Substitutions in a nanobody against a fungal peptidylprolyl isomerase

The target is a fungal peptidylprolyl isomerase: MGVTKQILKPGNGVDSPKKGDEVAMHYTGWLYNPNQPENKGDKFDSSHDRGQPLRSAIGMGRLIRGWDEGVPQMTVGEEALLTITGDYAYGERGFPGLIPPNATLLFHVQLVAINGKTA

The starting nanobody (VHH), numbered sequentially along its chain: QVQLQESGGGLVQPGGSLRLSCAASGFTFSSYWMSWVRQAPGEGREWVSTIRGGSDSTYYADSVEGRFTIARDNVKNTLYLLMDSLKSDDTAVYYCARISGGDLLHLDYYWGQGTQVTVSS

Structure prediction before any mutation:
């Protein structure tokens, strides 16, 4: 299962991140809650609250597994929803006080740039 | 080269107060989510408090909320735990922990060596 991607806005269709590329990502993350509108439970994090995209090498084990596997499926400019099961996120440990054990997460993500190149 | 060095533990009476410090080096301290975790003798590790990287959002375990305050000084690269109204149940080794760099998505854990807090009745 792991990570499922639903495209909200298509990207350029040709430029996808490769292992080791630096991605710039805007995102908002919620606990997955199917009893809430759009499956959005409590918000736990957002790059928009920091006023800058998250930047990281992708596919290198620096991010939760669901991002490392889901983000390379995107193209520059794409917006998507990622649904990430707990084993691809924070696992049995969770993040006490914020993310319960084995929690499924929902992310609205936007791939802004790859290695500094925008759409 | 990452280092976390806790200090400020000691012996204190019930109802007393202590301030723990954790000096950090070898990484961009201000961007990291940082936590305090404690371990009483014969027990597992218990999460105490977390402070968010890039902002001052704070989170507390129910057992310490209202009594403990987590804080950080990003100029001195130091994490603090201000402990008030201490109880015998607070006796433990307290560990400073680095969790994630600027967001929850970066998994980059590091643990300090711990400092002993003893609350004697």
């Amino acid at each position: 299962m792991g990570v499922t991607k639903q495209i909200l806005k298509p990207g350029n269709g040709v430029d996808s991140p490769k292992k080791g590329d630096e991605v710039a990502m805007h995102y908002t993350g919620w606990l997955y809650n199917p009893n809430q509108p759009e499956n959005k439970g409590d918000k736990f994090d957002s790059s928009h609250d920091r006023g800058q995209p998250l930047r990281s090498a992708i596919g290198m084990g620096r991010l939760i597994r669901g991002w490392d596997e889901g983000v390379p499926q995107m193209t520059v400019g794409e917006e998507a929803l990622l649904t990430i099961t707990g084993d691809y996120a924070y696992g049995e440990r969770g993040f006490p006080g914020l993310i319960p054990p084995n929690a499924t997460l929902l992310f609205h993500v936007q791939l802004v740039a790859i290695n500094g190149k925008t759409a | 080269q990452v280092q976390l060095q806790e200090s400020g533990g000691g012996l204190v009476q019930p109802g007393g107060s202590l301030r723990l410090s954790c000096a950090a080096s070898g990484f961009t301290f201000s961007s990291y989510w940082m936590s305090w975790v404690r371990q009483a003798p014969g027990e597992g590790r218990e999460w105490v408090s977390t402070i968010r990287g890039g902002s001052d959002s704070t989170y507390y375990a129910d057992s310490v909320e209202g009594r403990f305050t987590i804080a950080r000084d990003n100029v001195k690269n130091t994490l603090y735990l201000l402990m008030d109204s201490l109880k015998s149940d607070d006796t433990a080794v307290y560990y400073c922990a680095r969790i994630s760099g600027g967001d929850l998505l970066h998994l980059d854990y590091y643990w300090g060596q711990g400092t002993q807090v003893t609350v004697s009745s």

All structures and all effects of sequence changes described here are computed predictions, not measurements.

1. In the binder's CDR3, L107 rests against target Y90 and forms a backbone-to-backbone hydrogen bond with target R62. Is binding lost with L107F? Result: Yes, predicted binding declines. The mutant has no reliable placement on the target, perhaps because a rigid ring fits poorly where the smaller leucine sits. The starting design remains the parent sequence, the best so far and the basis for the next mutant.

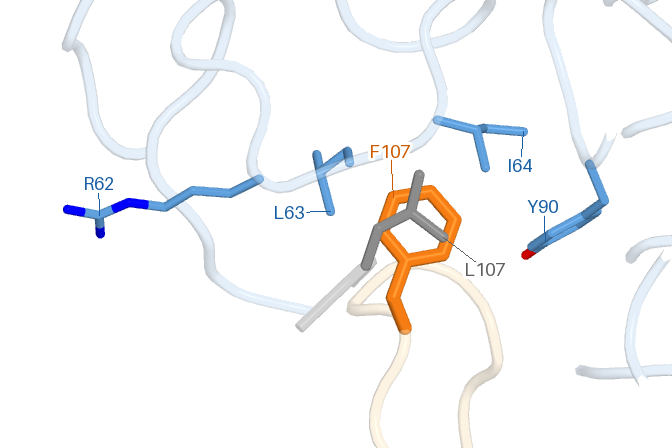
L107F is shown with the old side chain in gray, the new one in orange, and target R62, L63, I64 and Y90 in blue. Throughout, dashed lines are the polar contacts of just the one model drawn; the text follows the consensus of the predictions, so the two can differ.

2. Binder R52, in CDR2, makes a salt bridge with target D45 while lying near the like charge of target R50. Which direction does binding move with R52H? Result: Downward, in the prediction, and the binding mode becomes uncertain. Histidine is shorter and mostly uncharged, so it probably cannot maintain the salt bridge. The parent sequence keeps R52.

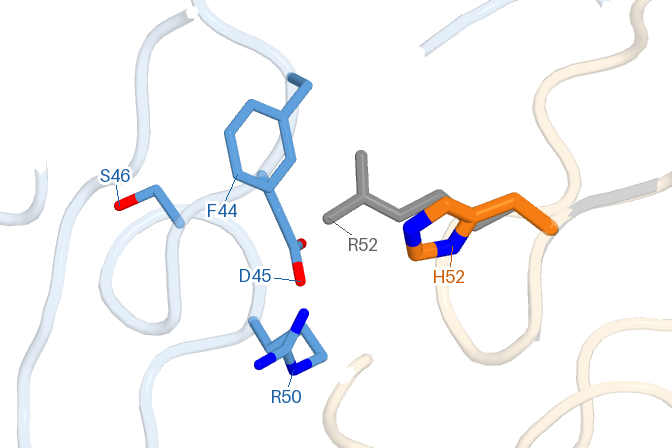
R52H is overlaid on the parent's pose beside target F44, D45, S46 and R50.

3. Binder L105, in CDR3, sits in a hydrophobic pocket of target Y27, L54, I64, W67 and F107, with a backbone hydrogen bond to I64. Is L105V tolerated without loss of affinity? Result: Yes, predicted affinity is about unchanged. Valine keeps the hydrogen bond and most of the packing, touching target L63 in place of I64. The pocket seems to accept a smaller branched side chain, but without a gain the parent sequence stays as it is.

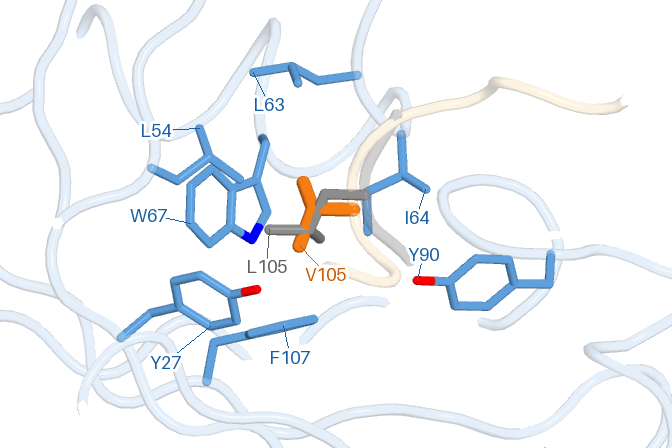
L105V is shown among target Y27, L54, L63, I64, W67 and F107.

4. Binder R52 pairs with target D45, while H106 in CDR3 hydrogen-bonds to target S56 and touches L54, R62 and L63. How does R52Y+H106Q change affinity for the target? Result: It probably lowers it, according to the model, which finds no convincing complex. Losing the positive charge opposite D45 is a plausible cause, though either substitution could be responsible. Neither is kept.

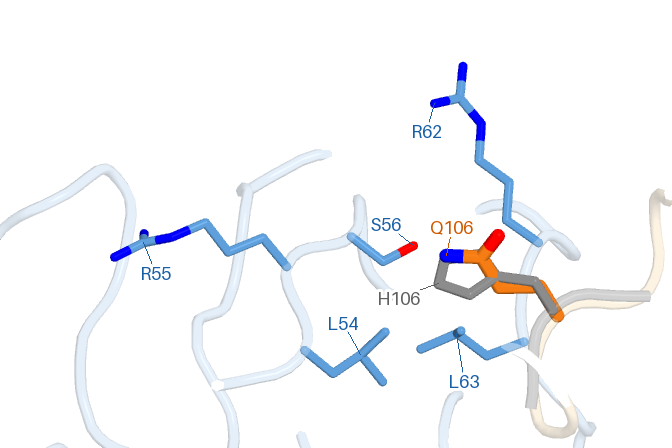
H106Q is shown with target L54, R55, S56, R62 and L63.

5. The same binder residues, R52 facing target D45 and H106 facing target S56, are replaced differently. Does R52K+H106P leave the binder's affinity intact? Result: No, predicted affinity drops, and the new contacts cannot be assigned. Lysine keeps the charge but has less reach, while proline restricts the backbone and has no side-chain group to bond with S56. Either effect could matter, and the parent sequence stands.

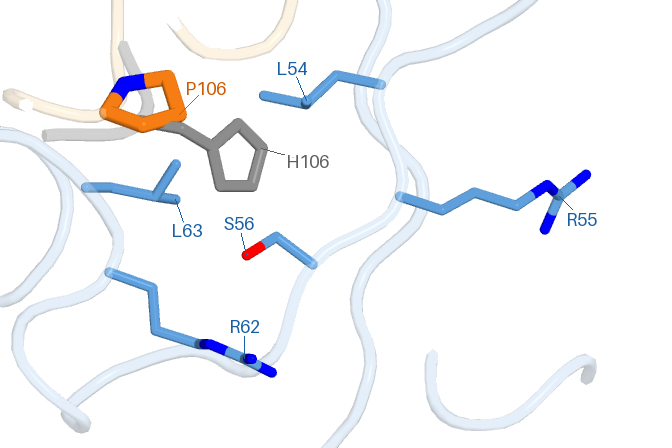
H106P is shown with target L54, R55, S56, R62 and L63.

6. In the binder's CDR3, D103 lies against target L54 and Y109 only grazes target R93. Is D103M+Y109Q a gain or a loss for binding? Result: Seemingly a loss, as modelled, with no dependable docking arrangement. The modest contacts of the original residues do not explain why, and the two effects cannot be separated. Both substitutions are dropped.

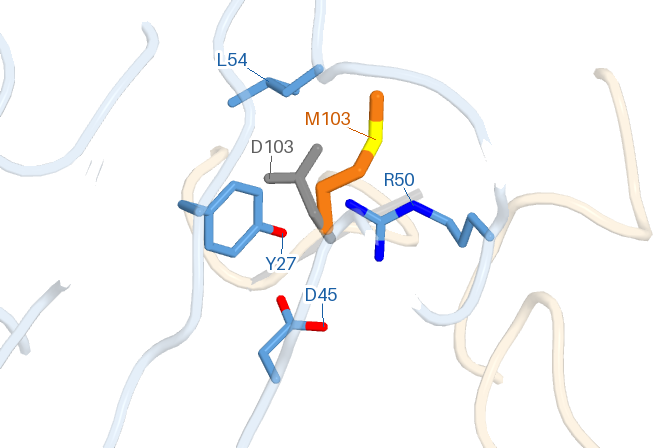
D103M is shown near target Y27, D45, R50 and L54.

7. Binder L104, in CDR3, nestles against target F44, F95 and L98, and its backbone hydrogen-bonds to target D45 and Y90. Is binding lost with L104Y? Result: Yes, computed binding declines, and the mutant's position on the target is unclear. Tyrosine may be too large or too polar for this hydrophobic patch, and making room for it could strain the backbone hydrogen bonds. L104 stays.

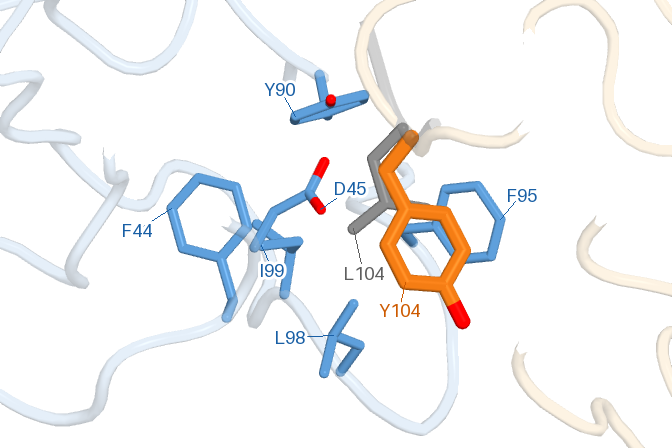
L104Y is shown among target F44, D45, Y90, F95, L98 and I99.

8. Binder Y109 lies at the edge of the interface, just brushing target R93. Which direction does binding move with Y109F? Result: Nowhere; predicted binding stays about flat. Phenylalanine makes the same faint contact, which suggests that the tyrosine hydroxyl contributes little. The parent sequence is unchanged.

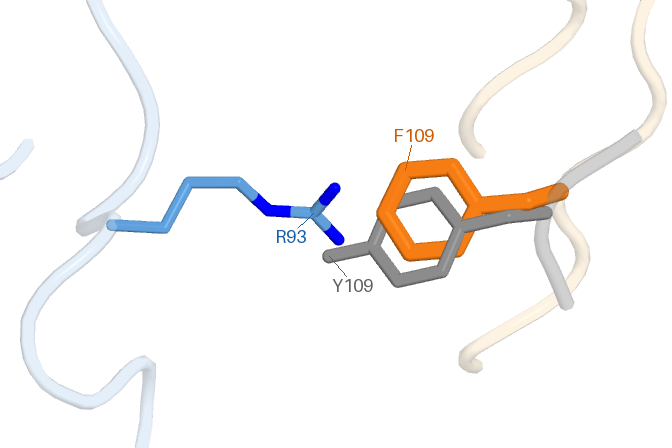
Y109F is shown beside target R93.

9. Binder D103, which touches target L54, now changes alone. Is D103S tolerated without loss of affinity? Result: Yes, modelled affinity is much the same. Serine exchanges the L54 contact for hydrogen bonds to target Y27 and D45. A negative charge therefore seems unnecessary here, and the new bonds may only offset what is lost. The substitution is not carried forward.

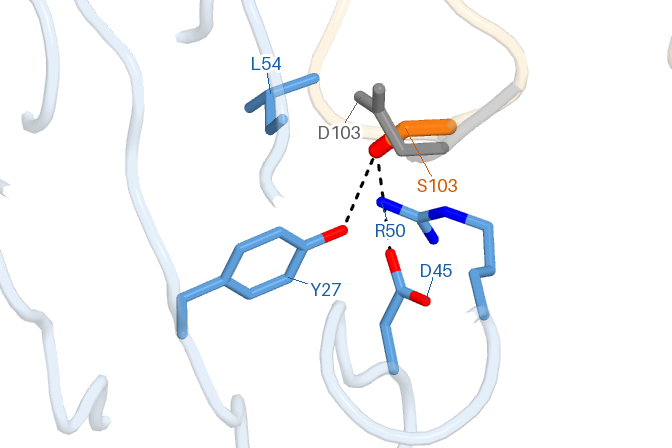
D103S is shown near target Y27, D45, R50 and L54.

10. Binder W33, in CDR1, leans on target F95 and L98, while L105 occupies the pocket around target Y27 and W67. How does W33F+L105Y change affinity for the target? Result: It is predicted to lower it, and no well-defined complex emerges. Tyrosine may crowd a pocket that accepts leucine or valine, and phenylalanine offers less surface than tryptophan, but neither effect is isolated. The parent sequence stands.

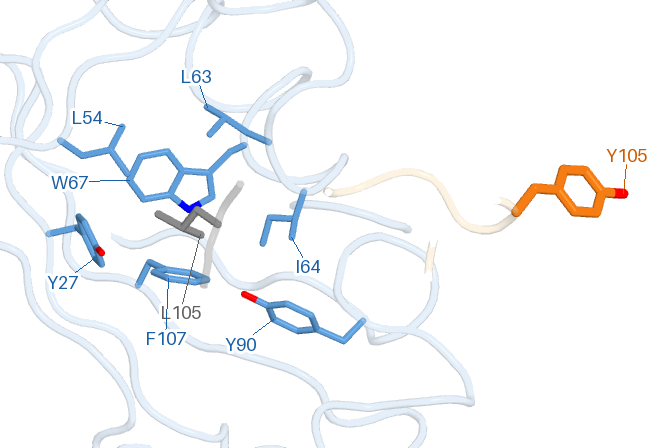
L105Y is overlaid on the parent's pose among target Y27, L54, I64, W67 and F107.

11. Binder L107 contacts target Y90 and pairs its backbone with that of target R62. Does L107Y leave affinity intact? Result: No, computed affinity drops, leaving the binding geometry in doubt. Phenylalanine and tyrosine both fare poorly here, which points to the bulky ring more than the hydroxyl. Leucine is retained.

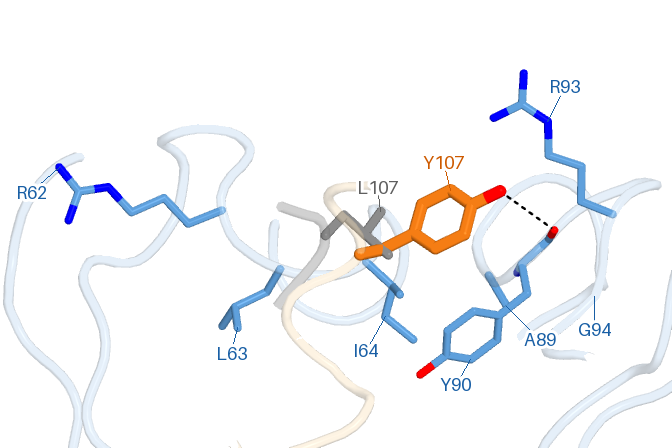
L107Y is shown with target R62, L63, I64, Y90 and R93.

12. Binder G53, in CDR2, has no consistent contact with the target. Is G53N a gain or a loss for binding? Result: Seemingly a loss, since predicted binding weakens and the nanobody cannot be placed with confidence. Asparagine might disturb the loop next to binder R52, but the contacts offer no explanation. The substitution is discarded.

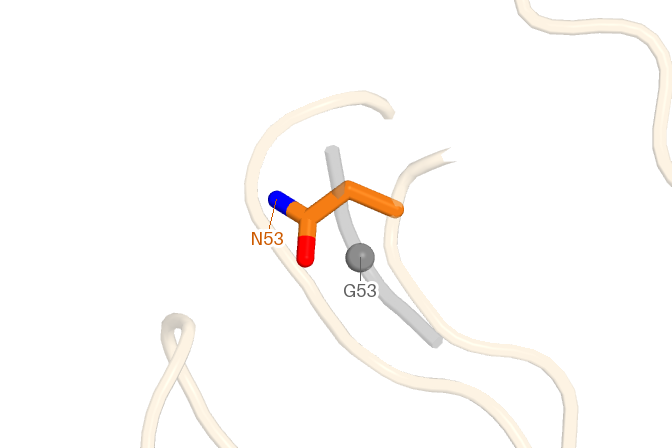
G53N is overlaid on the parent's pose, with no target residue close enough to draw.

13. Binder R52 supplies the salt bridge to target D45, and L105 fills the target's hydrophobic pocket. Is binding lost with R52E+L105M? Result: Yes, binding is expected to decline, and the modelled complex is unreliable. Glutamate would put a negative charge opposite D45, making repulsion a likely cause, although the unbranched methionine may also fit less well. Neither substitution is kept.

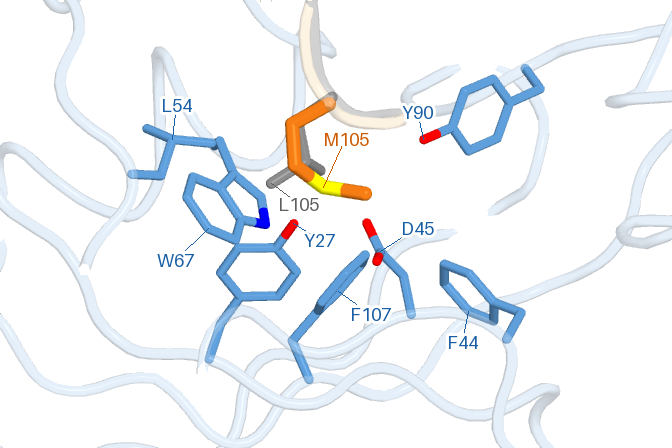
L105M is shown among target Y27, F44, D45, L54, W67, Y90 and F107.

14. In the binder's CDR2, T50 makes only glancing contact with target F95, and G53 has no regular partner. Which direction does binding move with T50Y+G53Y? Result: Upward, in the prediction. Binder Y50 packs against target F95 and hydrogen-bonds to the backbone of P96. Binder Y53 lies against target D49 and R50, with a hydrogen bond to the latter. Elsewhere, binder R52 gains a hydrogen bond to the target F44 backbone, while binder I99 loses contact with F95. The rings probably span gaps that the small residues leave open, though neither can be credited alone. This mutant becomes the parent sequence.

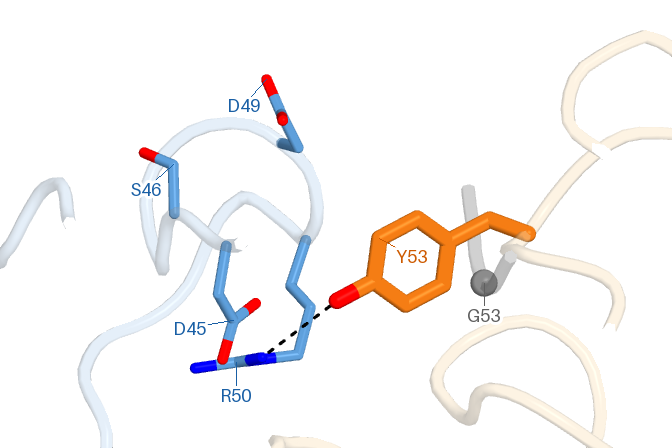
G53Y is shown near target D45, S46, D49 and R50, with the earlier binder overlaid on the mutant's pose.

15. Binder F29, in CDR1, makes no lasting contact with the target. Does F29L leave affinity as it is? Result: No, predicted affinity actually increases. Leucine does not engage the target either, but binder R52 trades its bond to target F44 for a salt bridge with target D49, and binder L104 loses contact with target L98. The benefit is presumably indirect, perhaps through a change in how the loops sit. F29L joins the parent sequence.

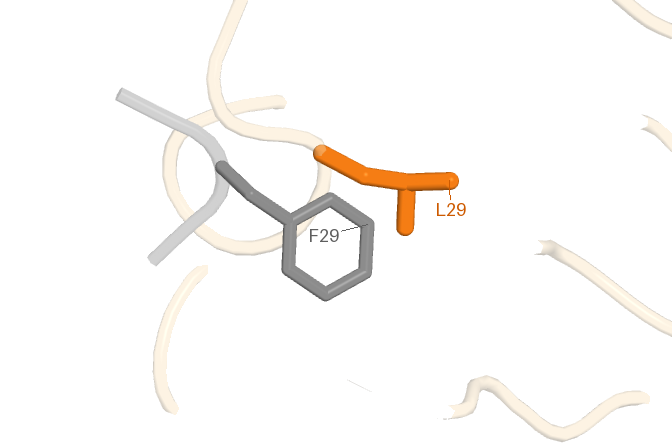
F29L is shown with no target residue close enough to draw.

16. Binder G102, in CDR3, hydrogen-bonds through its backbone to target R50. Is G102D a gain or a loss for binding? Result: A large gain, as predicted. Aspartate keeps the backbone bond, packs against R50 and forms a salt bridge with it. The improvement probably comes from giving this arginine a side chain to engage, through packing, complementary charge or both. G102D is carried forward.

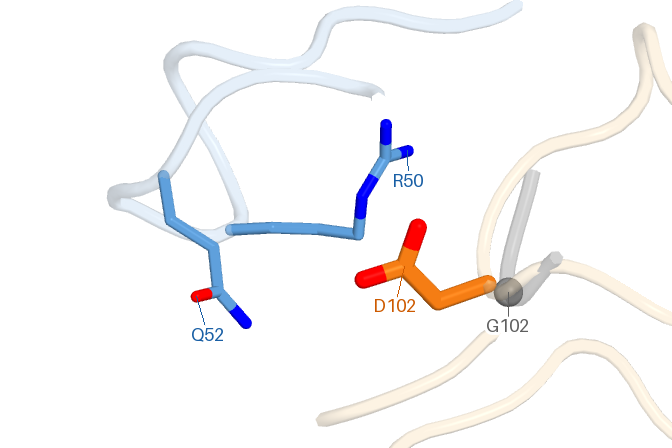
G102D is shown with target R50 and Q52.

17. Binder Y59, in CDR2, now rests on target G97 and L98. Is Y59G tolerated without loss of affinity? Result: Yes, and predicted affinity even improves. Glycine only skims target P96 and G97, but binder Y50 shifts its packing from P96 to G97 and L98, and the binder's framework W47 gains contact with P96. Removing one ring may let its neighbours settle more closely on this target loop. Y59G enters the parent sequence.

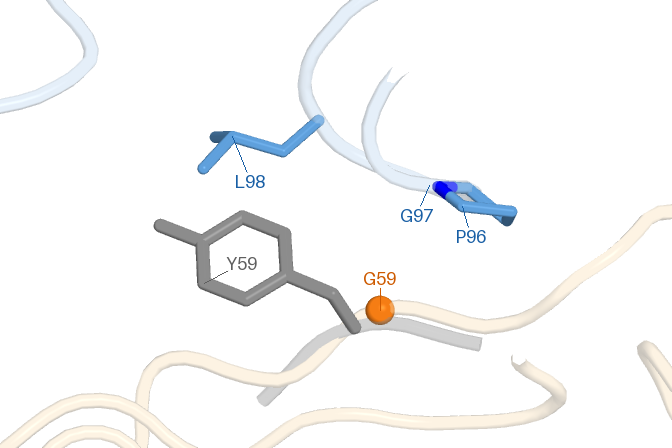
Y59G is shown beside target P96, G97 and L98.

18. Binder Y50 covers target F95, G97 and L98, while D102 holds target R50 and now also hydrogen-bonds to target Q52. How does Y50F+D102Y change affinity for the target? Result: It probably leaves it unchanged, according to the model. Binder F50 keeps the same packing, so the hydroxyl appears dispensable. Binder Y102 still lies against target R50 but loses the salt bridge and hydrogen bonds. Packing on the arginine may stand in for charge pairing, or the two substitutions may offset each other. Neither is adopted.

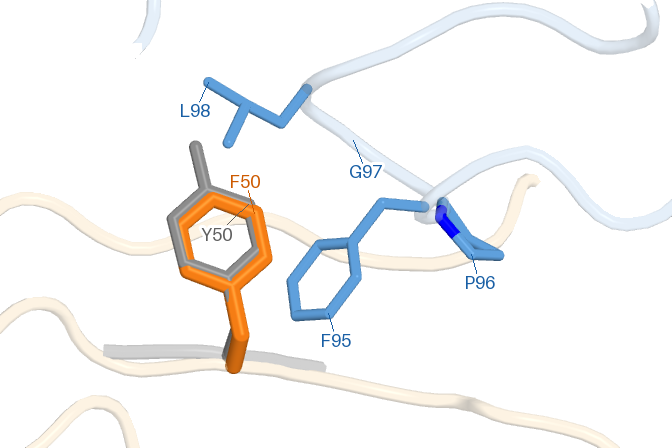
Y50F is shown beside target F95, P96, G97 and L98.

The best design carries F29L+T50Y+G53Y+Y59G+G102D and is predicted to bind far better than the start, with a confidently modelled interface: QVQLQESGGGLVQPGGSLRLSCAASGFTLSSYWMSWVRQAPGEGREWVSYIRYGSDSTGYADSVEGRFTIARDNVKNTLYLLMDSLKSDDTAVYYCARISGDDLLHLDYYWGQGTQVTVSS

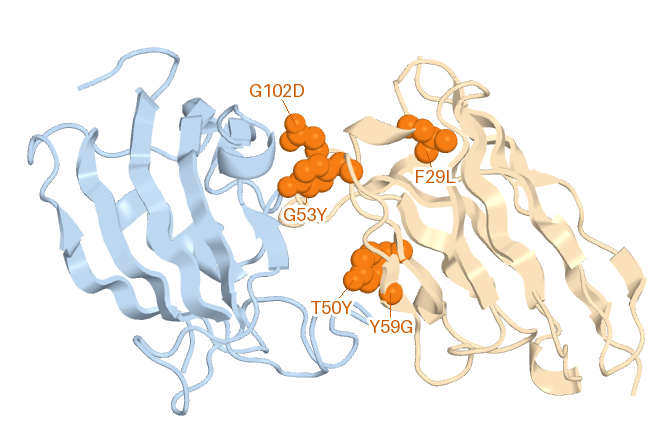
The whole final complex is shown with the target in pale blue, the binder in pale orange, and side chains that differ from the start as orange spheres.

Against this target, the predictions favor a CDR3 with branched aliphatic side chains and a hydrogen-bonded backbone. Binder L104 meets target F44 and F95, leucine or valine at 105 fills the pocket lined by target Y27, L54, W67 and F107, and binder L107 runs along target R62 to I64. Between them, binder H106 bonds to target S56. The binder's position 103 accepts aspartate or serine, and 109 accepts tyrosine or phenylalanine.

Around that core, the predictions favor engaging target R50 with a side chain at binder position 102, where aspartate has the clearest support, and with tyrosine at 53. They also favor covering the target's F95 to L98 loop with binder W33, W47 and an aromatic ring at 50, with glycine at 59 apparently leaving room. Leucine at binder position 29 seems to help from outside the interface.

The predictions disfavor aromatic rings at binder positions 104 and 107, and asparagine at 53. Arginine is the safest choice at 52, opposite target D45, since every mutant replacing it has weaker predicted binding, although only histidine is tested alone. The binder substitutions W33F, D103M, L105Y, L105M, H106Q, H106P and Y109Q also call for caution, but the evidence against them comes only from double mutants.